Biochemist: The target is the medium/long-chain acyl-CoA thioesterase YigI from Pseudomonadota: MVRASFAKQGMLQAIGARLVSIEPGQCRIDLPYSDAVSQQQGFFHGGAIGAIGDVAAGYAAYSLMPQGSEVLTVEYKINLVKAARPPLLLAEAQVLRAGRTLTVCRSEVFRVEGSDRELCAVLQATMMRVEPAVR

The starting antibody Fv, numbered sequentially along each chain: VH: EVQLVESGGGLVQPGGSLRLSCAASGFTLRIYQVHWVRKAPGKGLEWVARIYTYDGDTRYADSVKGRFTISADTSKNTAYLQMNSLRAEDTAVYYCSRDYPKKAGALAYWGQGTLVTVSS VL: DIQMTQSPSSLSASVGDRVTITCRASQDIYPFLAWYQEKPGKAPKLLIYSADNLASGVPSRFSGSRSGTDFTLTISSLQPEDFATYYCQQGVGTPWTFGQGTKVEIK

The two are predicted to dock like this:
């Protein structure tokens, strides 16, 4: 269950990230601004942006994997294209191509204020399927 | 110490214009949001407008959209509210306020307010 | 627009009483809820930010809490200087919106 797995994401729980939705090959995670995710000028820290983008991509990939699989990030590239201002970020990830072992995803991270949203970051990520430990 | 001092209030006829100023001291405007909030007689607080001075992004309440313009001059460390086509319901004390970046969604510093009266 | 419904509109209480003011948001505002105190002739003063964080210099008798979209300001032991009007305010989306206010009178 993606929601049960998300609840065990200690870092995301600590910063207050929330799983918004999960569908086959798609995942959305939001992150409300707090001091824990701030950088010195009052924007979201680039590390927090990367974290929600990466985890959203991981769950988008995971949603297409055989039951009992686990997922690990192999790599991602992030472009921080605009300053991420409060109050809220939304990461939207989708699978671009699902292979037997590797799944390529795109995540887009938006700043959200009311009904307006503004692109702040784009990620391309490679996810690896891992079989769970037996026993 | 952080201070915000509003000025430019006064009596004006309906349809008239005023420009309010908010002089900032103890900090530079560059990285902050500046907000205008008003309190009409016998009514509660109403948010009016804000500007992010970093990139000039502005937002307005529907009640003032198209009539009011918020701006900032960072060289003078001052924010402005240009109020055109004033109506009786715009009568209020206008406060200039600033956020604090790590206290998102809250207004930590307020000026003393300036009174705008719209009456014939 | 996000509506903030504040109750009660007024109350009277004695020095030492526990006072509770509630505010309901019309949709999820996360913890982006602030409480302000307004006294006649003075600008509003921030009391609580992010639903339950005490602002600098605010006495510890003030506290905030959240349950879903319901928010509460509590004054644990009312003091004479707490005579004022209190407002809640959401800061998640523009237009930022305030509750209609609660006037606290000391009797």
């Amino acid at each position: 269950m993606v929601r049960a797995s998300f609840a065990k994401q200690g870092m995301l729980q600590a910063i207050g990230a929330r799983l918004v939705s999960i569908e086959p090959g798609q995942c959305r995670i939001d992150l409300p601004y707090s001091d824990a995710v701030s950088q010195q000028q009052g924007f979201f820290h680039g590390g927090a942006i990367g974290a929600i983008g990466d985890v959203a991509a991981g769950y988008a990939a995971y949603s297409l994997m055989p039951q009992g699989s686990e997922v690990l990030t192999v790599e991602y590239k992030i472009n921080l294209v605009k300053a991420a201002r409060p109050p809220l970020l939304l990461a939207e990830a989708q699978v671009l191509r699902a292979g037997r072992t590797l799944t390529v995803c795109r995540s887009e991270v938006f700043r959200v204020e009311g009904s307006d949203r503004e692109l702040c970051a784009v990620l391309q990520a490679t996810m690896m399927r891992v079989e769970p430990a037996v026993r | 110490e952080v201070q915000l001092v509003e000025s430019g209030g006064g009596l004006v006829q309906p349809g008239g214009s005023l420009r309010l100023s908010c002089a900032a001291s103890g900090f530079t405007l560059r990285i902050y949001q500046v907000h205008w909030v008003r309190k009409a007689p016998g009514k509660g607080l109403e948010w009016v407008a804000r500007i992010y001075t970093y990139d000039g992004d502005t937002r307005y309440a529907d009640s003032v959209k198209g009539r009011f313009t918020i701006s900032a001059d960072t060289s003078k460390n001052t924010a402005y509210l240009q109020m055109n086509s004033l109506r009786a319901e715009d009568t209020a004390v206008y406060y200039c306020s600033r956020d604090y970046p790590k206290k998102a969604g809250a207004l930590a510093y307020w000026g003393q307010g300036t009174l705008v009266t719209v009456s014939s | 627009d996000i509506q903030m419904t504040q109750s009660p509109s007024s109350l009277s209480a004695s020095v030492g009483d526990r006072v509770t003011i509630t505010c309901r948001a019309s949709q999820d505002i996360y913890p982006f809820l602030a409480w302000y105190q307004e006294k006649p002739g003075k600008a509003p003063k921030l009391l609580i930010y992010s639903a339950d964080n005490l602002a600098s210099g605010v006495p510890s008798r003030f506290s905030g809490s959240r349950s879903g979209t319901d928010f509460t300001l509590t004054i644990s032991s009312l003091q004479p200087e707490d005579f004022a009007t209190y407002y809640c305010q959401q800061g998640v989306g523009t237009p930022w919106t305030f509750g209609q206010g609660t006037k606290v009178e000391i009797k």

Structural biologist: All structures and binding changes here are computed, and none is confirmed by measurement.

Biochemist: VH D57 forms a salt bridge with target R85, and VH P101 grazes target Y33 and G42. Before I order D57→L with P101→E, do they hurt binding?

Structural biologist: Yes, predicted binding suffers badly. No reliable pose emerges, so neither substitution can be singled out.

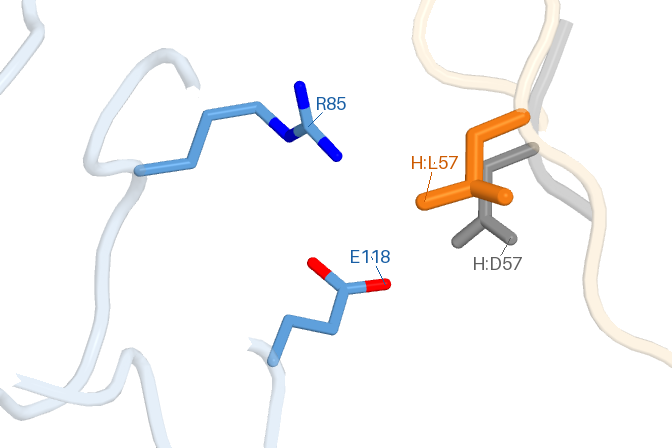
VH D57→L near target R85 and E118, with the old side chain gray, the new one orange and the target blue. Here and below, any dashes link polar atoms that lie close in one sampled model; a bond that most other predictions lack is treated as absent in the text.

Biochemist: VH Q33 has no steady target contact. Does Q33→E affect binding?

Structural biologist: It seems to: predicted binding improves, making this the best design so far. The glutamate bridges to target R85 and R111, which probably outweighs its proximity to target E113 and the bridges VH D55 and D57 lose to R85.

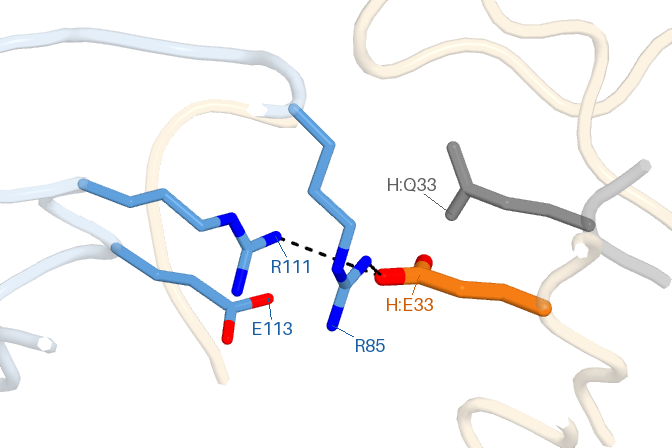
VH Q33→E with target R85, R111 and E113.

Biochemist: VH P101 now rests against target G42. Which way does P101→G push binding?

Structural biologist: Sharply downward, in the prediction. Glycine makes no steady contact. With these particular neighbours, the loop may depend on proline's packing or stiffness.

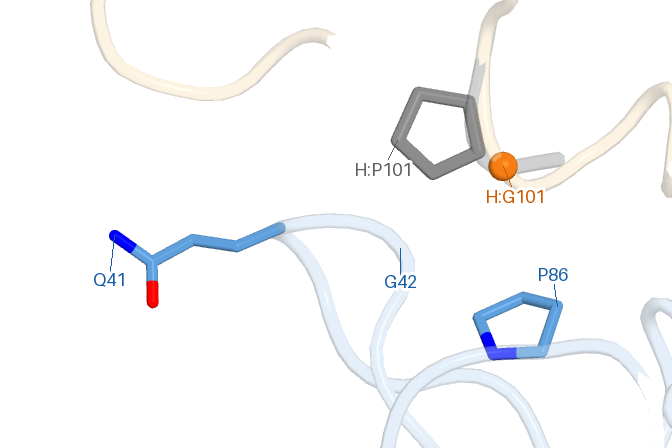
VH P101→G with target Q41, G42 and P86.

Biochemist: VH K102, in CDR-H3, pairs with target D35 and touches G42. Does K102→N favour binding or disfavour it?

Structural biologist: The model disfavours it. Asparagine only brushes target Y33, D35 and G42, presumably lacking lysine's reach and charge.

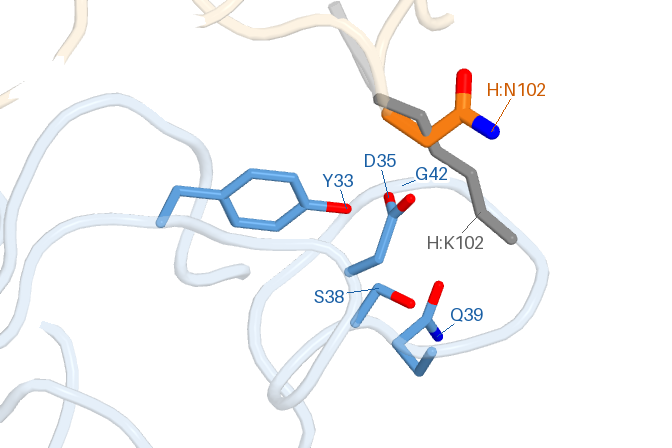
VH K102→N with target Y33, D35, S38, Q39 and G42.

Biochemist: VH Y52 lies against target R85, and VH A104 against target Y33 and P86. With Y52→P and A104→F, would binding suffer?

Structural biologist: Yes, it is expected to. Phenylalanine adds target P87, but proline scarcely reaches R85, and VH E33 loses target R111. Removing the tyrosine ring may cost more than phenylalanine gains.

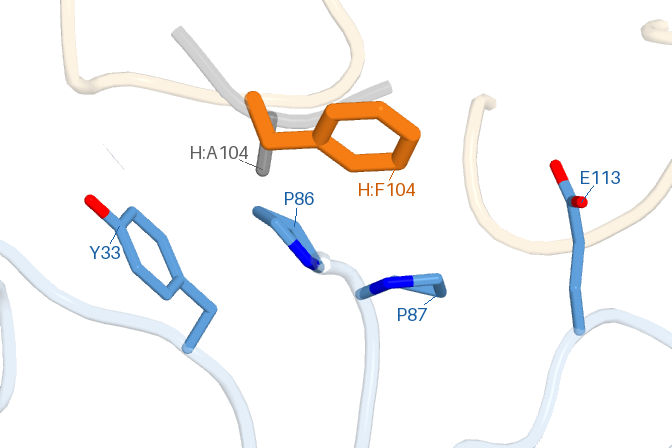
VH A104→F with target Y33, P86, P87 and E113.

Biochemist: VH R50 pairs with target E113, and VL D28 with target R18. Tighter or looser after R50→K and D28→F?

Structural biologist: Neither, by the prediction, so we keep the earlier design. Lysine preserves the bridge, while phenylalanine lies against R18, perhaps replacing charge attraction with packing.

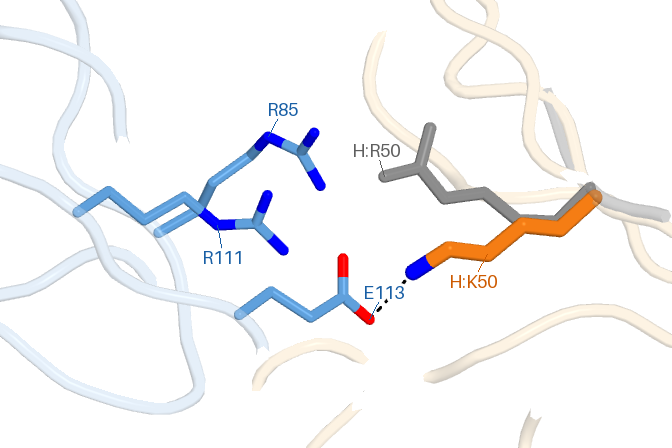
VH R50→K with target R85, R111 and E113.

Biochemist: VH D55 now bridges to target K82, near target E118. Before I order D55→E, does it hurt?

Structural biologist: No, it is predicted to be essentially neutral, and we don't keep it. Glutamate touches K82 without the bridge, while VH D57 regains target R85, possibly offsetting losses.

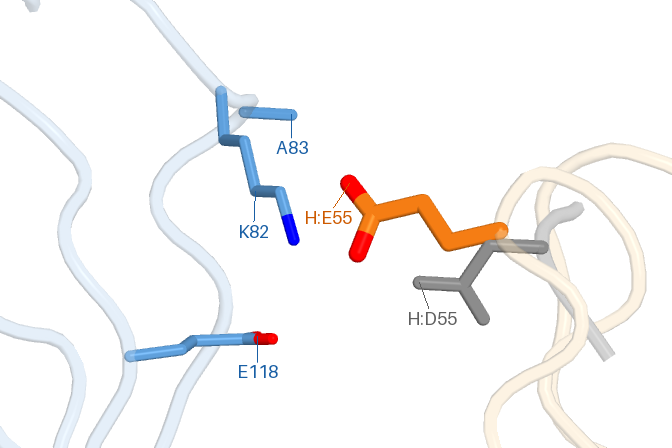
VH D55→E with target K82, A83 and E118.

Biochemist: VH Y100 has no steady contact, while VH A104 sits on target Y33 and P86. Do Y100→R and A104→P affect binding?

Structural biologist: Computed binding improves, giving a new best design so far. Arginine finds no steady partner and proline keeps alanine's, so the contacts explain little. Proline might stiffen CDR-H3, but neither substitution is tested alone.

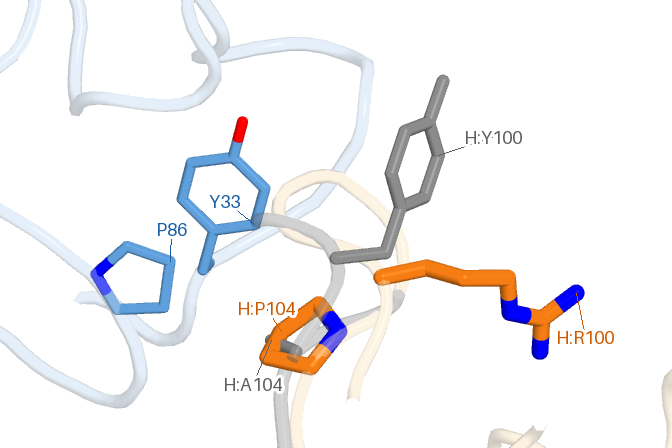
VH A104→P and Y100→R with target Y33 and P86.

Biochemist: VH P104 holds those contacts. VL Y30 packs against target R18, P32 and L88 and hydrogen-bonds to target D30. Where do P104→V and Y30→K push binding?

Structural biologist: Far downward in the model, with no dependable pose. Swapping a well-packed ring for a positive charge beside R18 is a plausible cause, though valine may contribute.

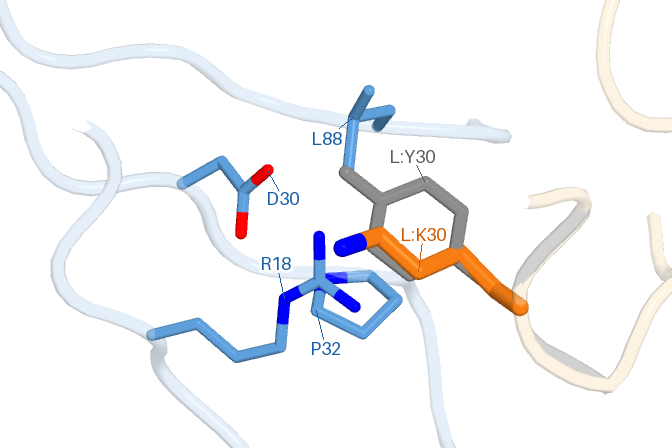
VL Y30→K laid onto the earlier pose, with target R18, D30, P32 and L88.

Biochemist: Next come VH Y52→D, P101→Y and P104→V, with VL F32→L. On the target, Y52 contacts R85, P101 skims the surface around G42, P104 meets Y33 and P86, and F32 covers P32, Y33 and P87. Favoured or disfavoured?

Structural biologist: Strongly disfavoured in the prediction, which cannot place the antibody with confidence. Several packing rings change at once, so the cause is unresolved.

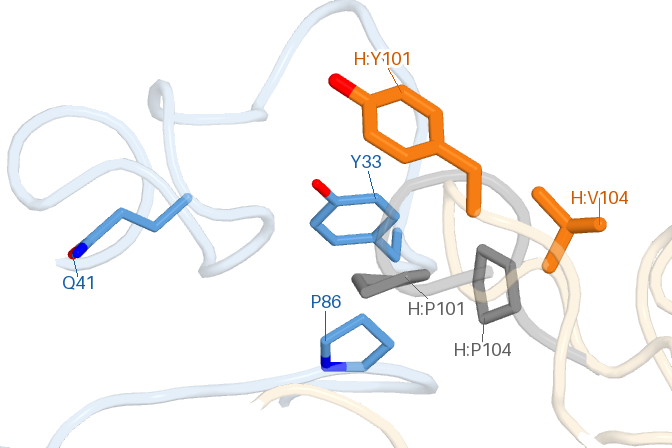
VH P101→Y and P104→V laid onto the earlier pose, with target Y33, Q41 and P86.

Biochemist: From those same contacts, would binding suffer with VH Y52→F and VL F32→W?

Structural biologist: Yes, severely, the model says. VH F52 keeps target R85 and adds F43, but VL W32 loses target P32, and VH R59 loses target E113. The bulkier tryptophan may shift the fit, though tyrosine's missing hydroxyl could also matter.

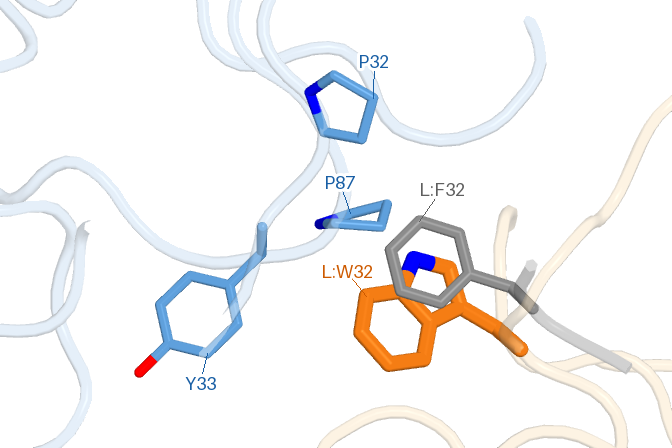
VL F32→W with target P32, Y33 and P87.

Biochemist: Now VH P101→Y and K102→W, with VL V92→R and T94→N. P101 skims target G42 and its surroundings, K102 touches target Q40 and G42, V92 grazes target P87, E113 and G114, and T94 meets E113. Tighter or looser?

Structural biologist: Much looser, as computed, with no trustworthy pose. Adjacent large rings may crowd CDR-H3, but that is conjecture.

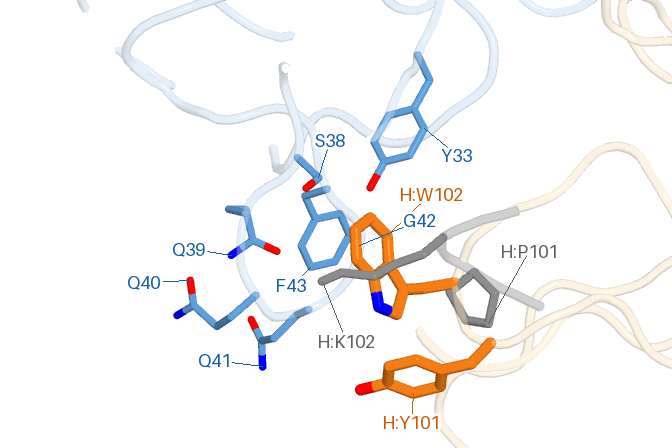
VH K102→W and P101→Y laid onto the earlier pose, with target Y33 and S38 through F43.

Biochemist: VH I31 brushes target Q41, VH A108 has no steady contact, and VH P101 and VL V92 make those same light contacts. Before I order VH I31→N, P101→G and A108→D with VL V92→F, do they hurt?

Structural biologist: No, they are predicted to help, and this becomes the best design so far. VL F92 packs against target P87, L88 and G114, with a backbone hydrogen bond to G114. VH N31 and D108 have no steady contacts, and G101 only faint ones. Phenylalanine is the likeliest contributor, though it isn't isolated. Glycine fared badly alone, so its cost is either outweighed or dependent on context.

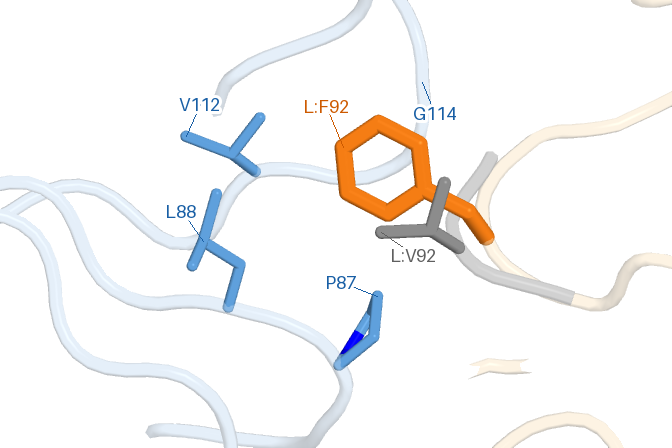
VL V92→F with target P87, L88, V112 and G114.

Biochemist: VH Y52 still lies against target R85, and VH R59 bridges to target E113 and D116. Do Y52→G and R59→Y affect binding?

Structural biologist: Predicted binding weakens. Glycine loses steady contact, and the new tyrosine hydrogen-bonds to R85, apparently too little to replace the packing and salt bridges.

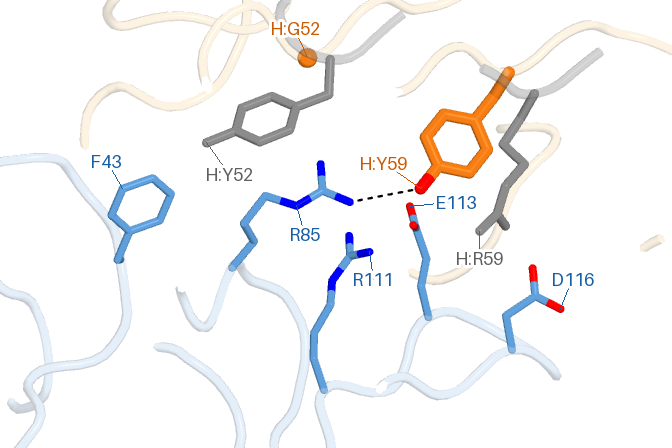
VH R59→Y and Y52→G with target F43, R85, R111, E113 and D116.

Biochemist: Which design comes out best overall?

Structural biologist: The one carrying VH I31→N, Q33→E, Y100→R, P101→G, A104→P and A108→D with VL V92→F, confidently modelled and predicted to bind far better than the start: VH: EVQLVESGGGLVQPGGSLRLSCAASGFTLRNYEVHWVRKAPGKGLEWVARIYTYDGDTRYADSVKGRFTISADTSKNTAYLQMNSLRAEDTAVYYCSRDRGKKPGALDYWGQGTLVTVSS VL: DIQMTQSPSSLSASVGDRVTITCRASQDIYPFLAWYQEKPGKAPKLLIYSADNLASGVPSRFSGSRSGTDFTLTISSLQPEDFATYYCQQGFGTPWTFGQGTKVEIK

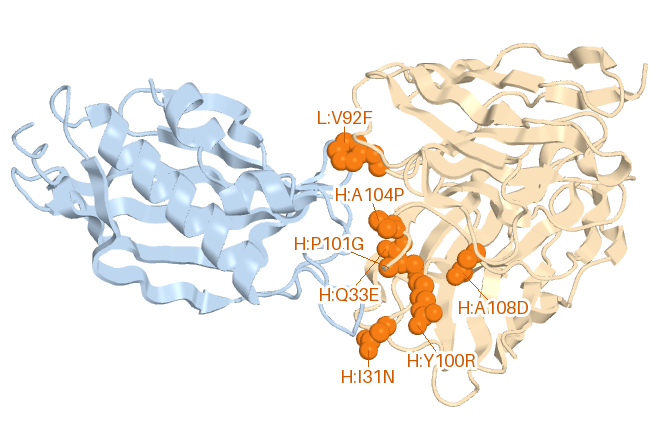
The final complex, with the target pale blue, the binder pale orange and side chains that differ from the start as orange spheres.

Biochemist: So what does this target want from a binder?

Structural biologist: The predictions favour complementary charges beside a ring-packed surface. Target R85 suits an acid at VH 33 and tyrosine at VH 52. Target E113 and D116 suit positive side chains, with VH R50 reaching the former and R59 both. Aromatic VL Y30, F32 and F92 cover the patch around target P32, P87 and L88, while compact VH P104 fits against target Y33 and P86. VH 102 prefers lysine to asparagine, whereas VH 55 and VL 28 look more tolerant.

The predictions discourage replacing VH Y52, VL Y30 or VL F32, and putting large or charged residues at VH 101, although those warnings all come from combined substitutions.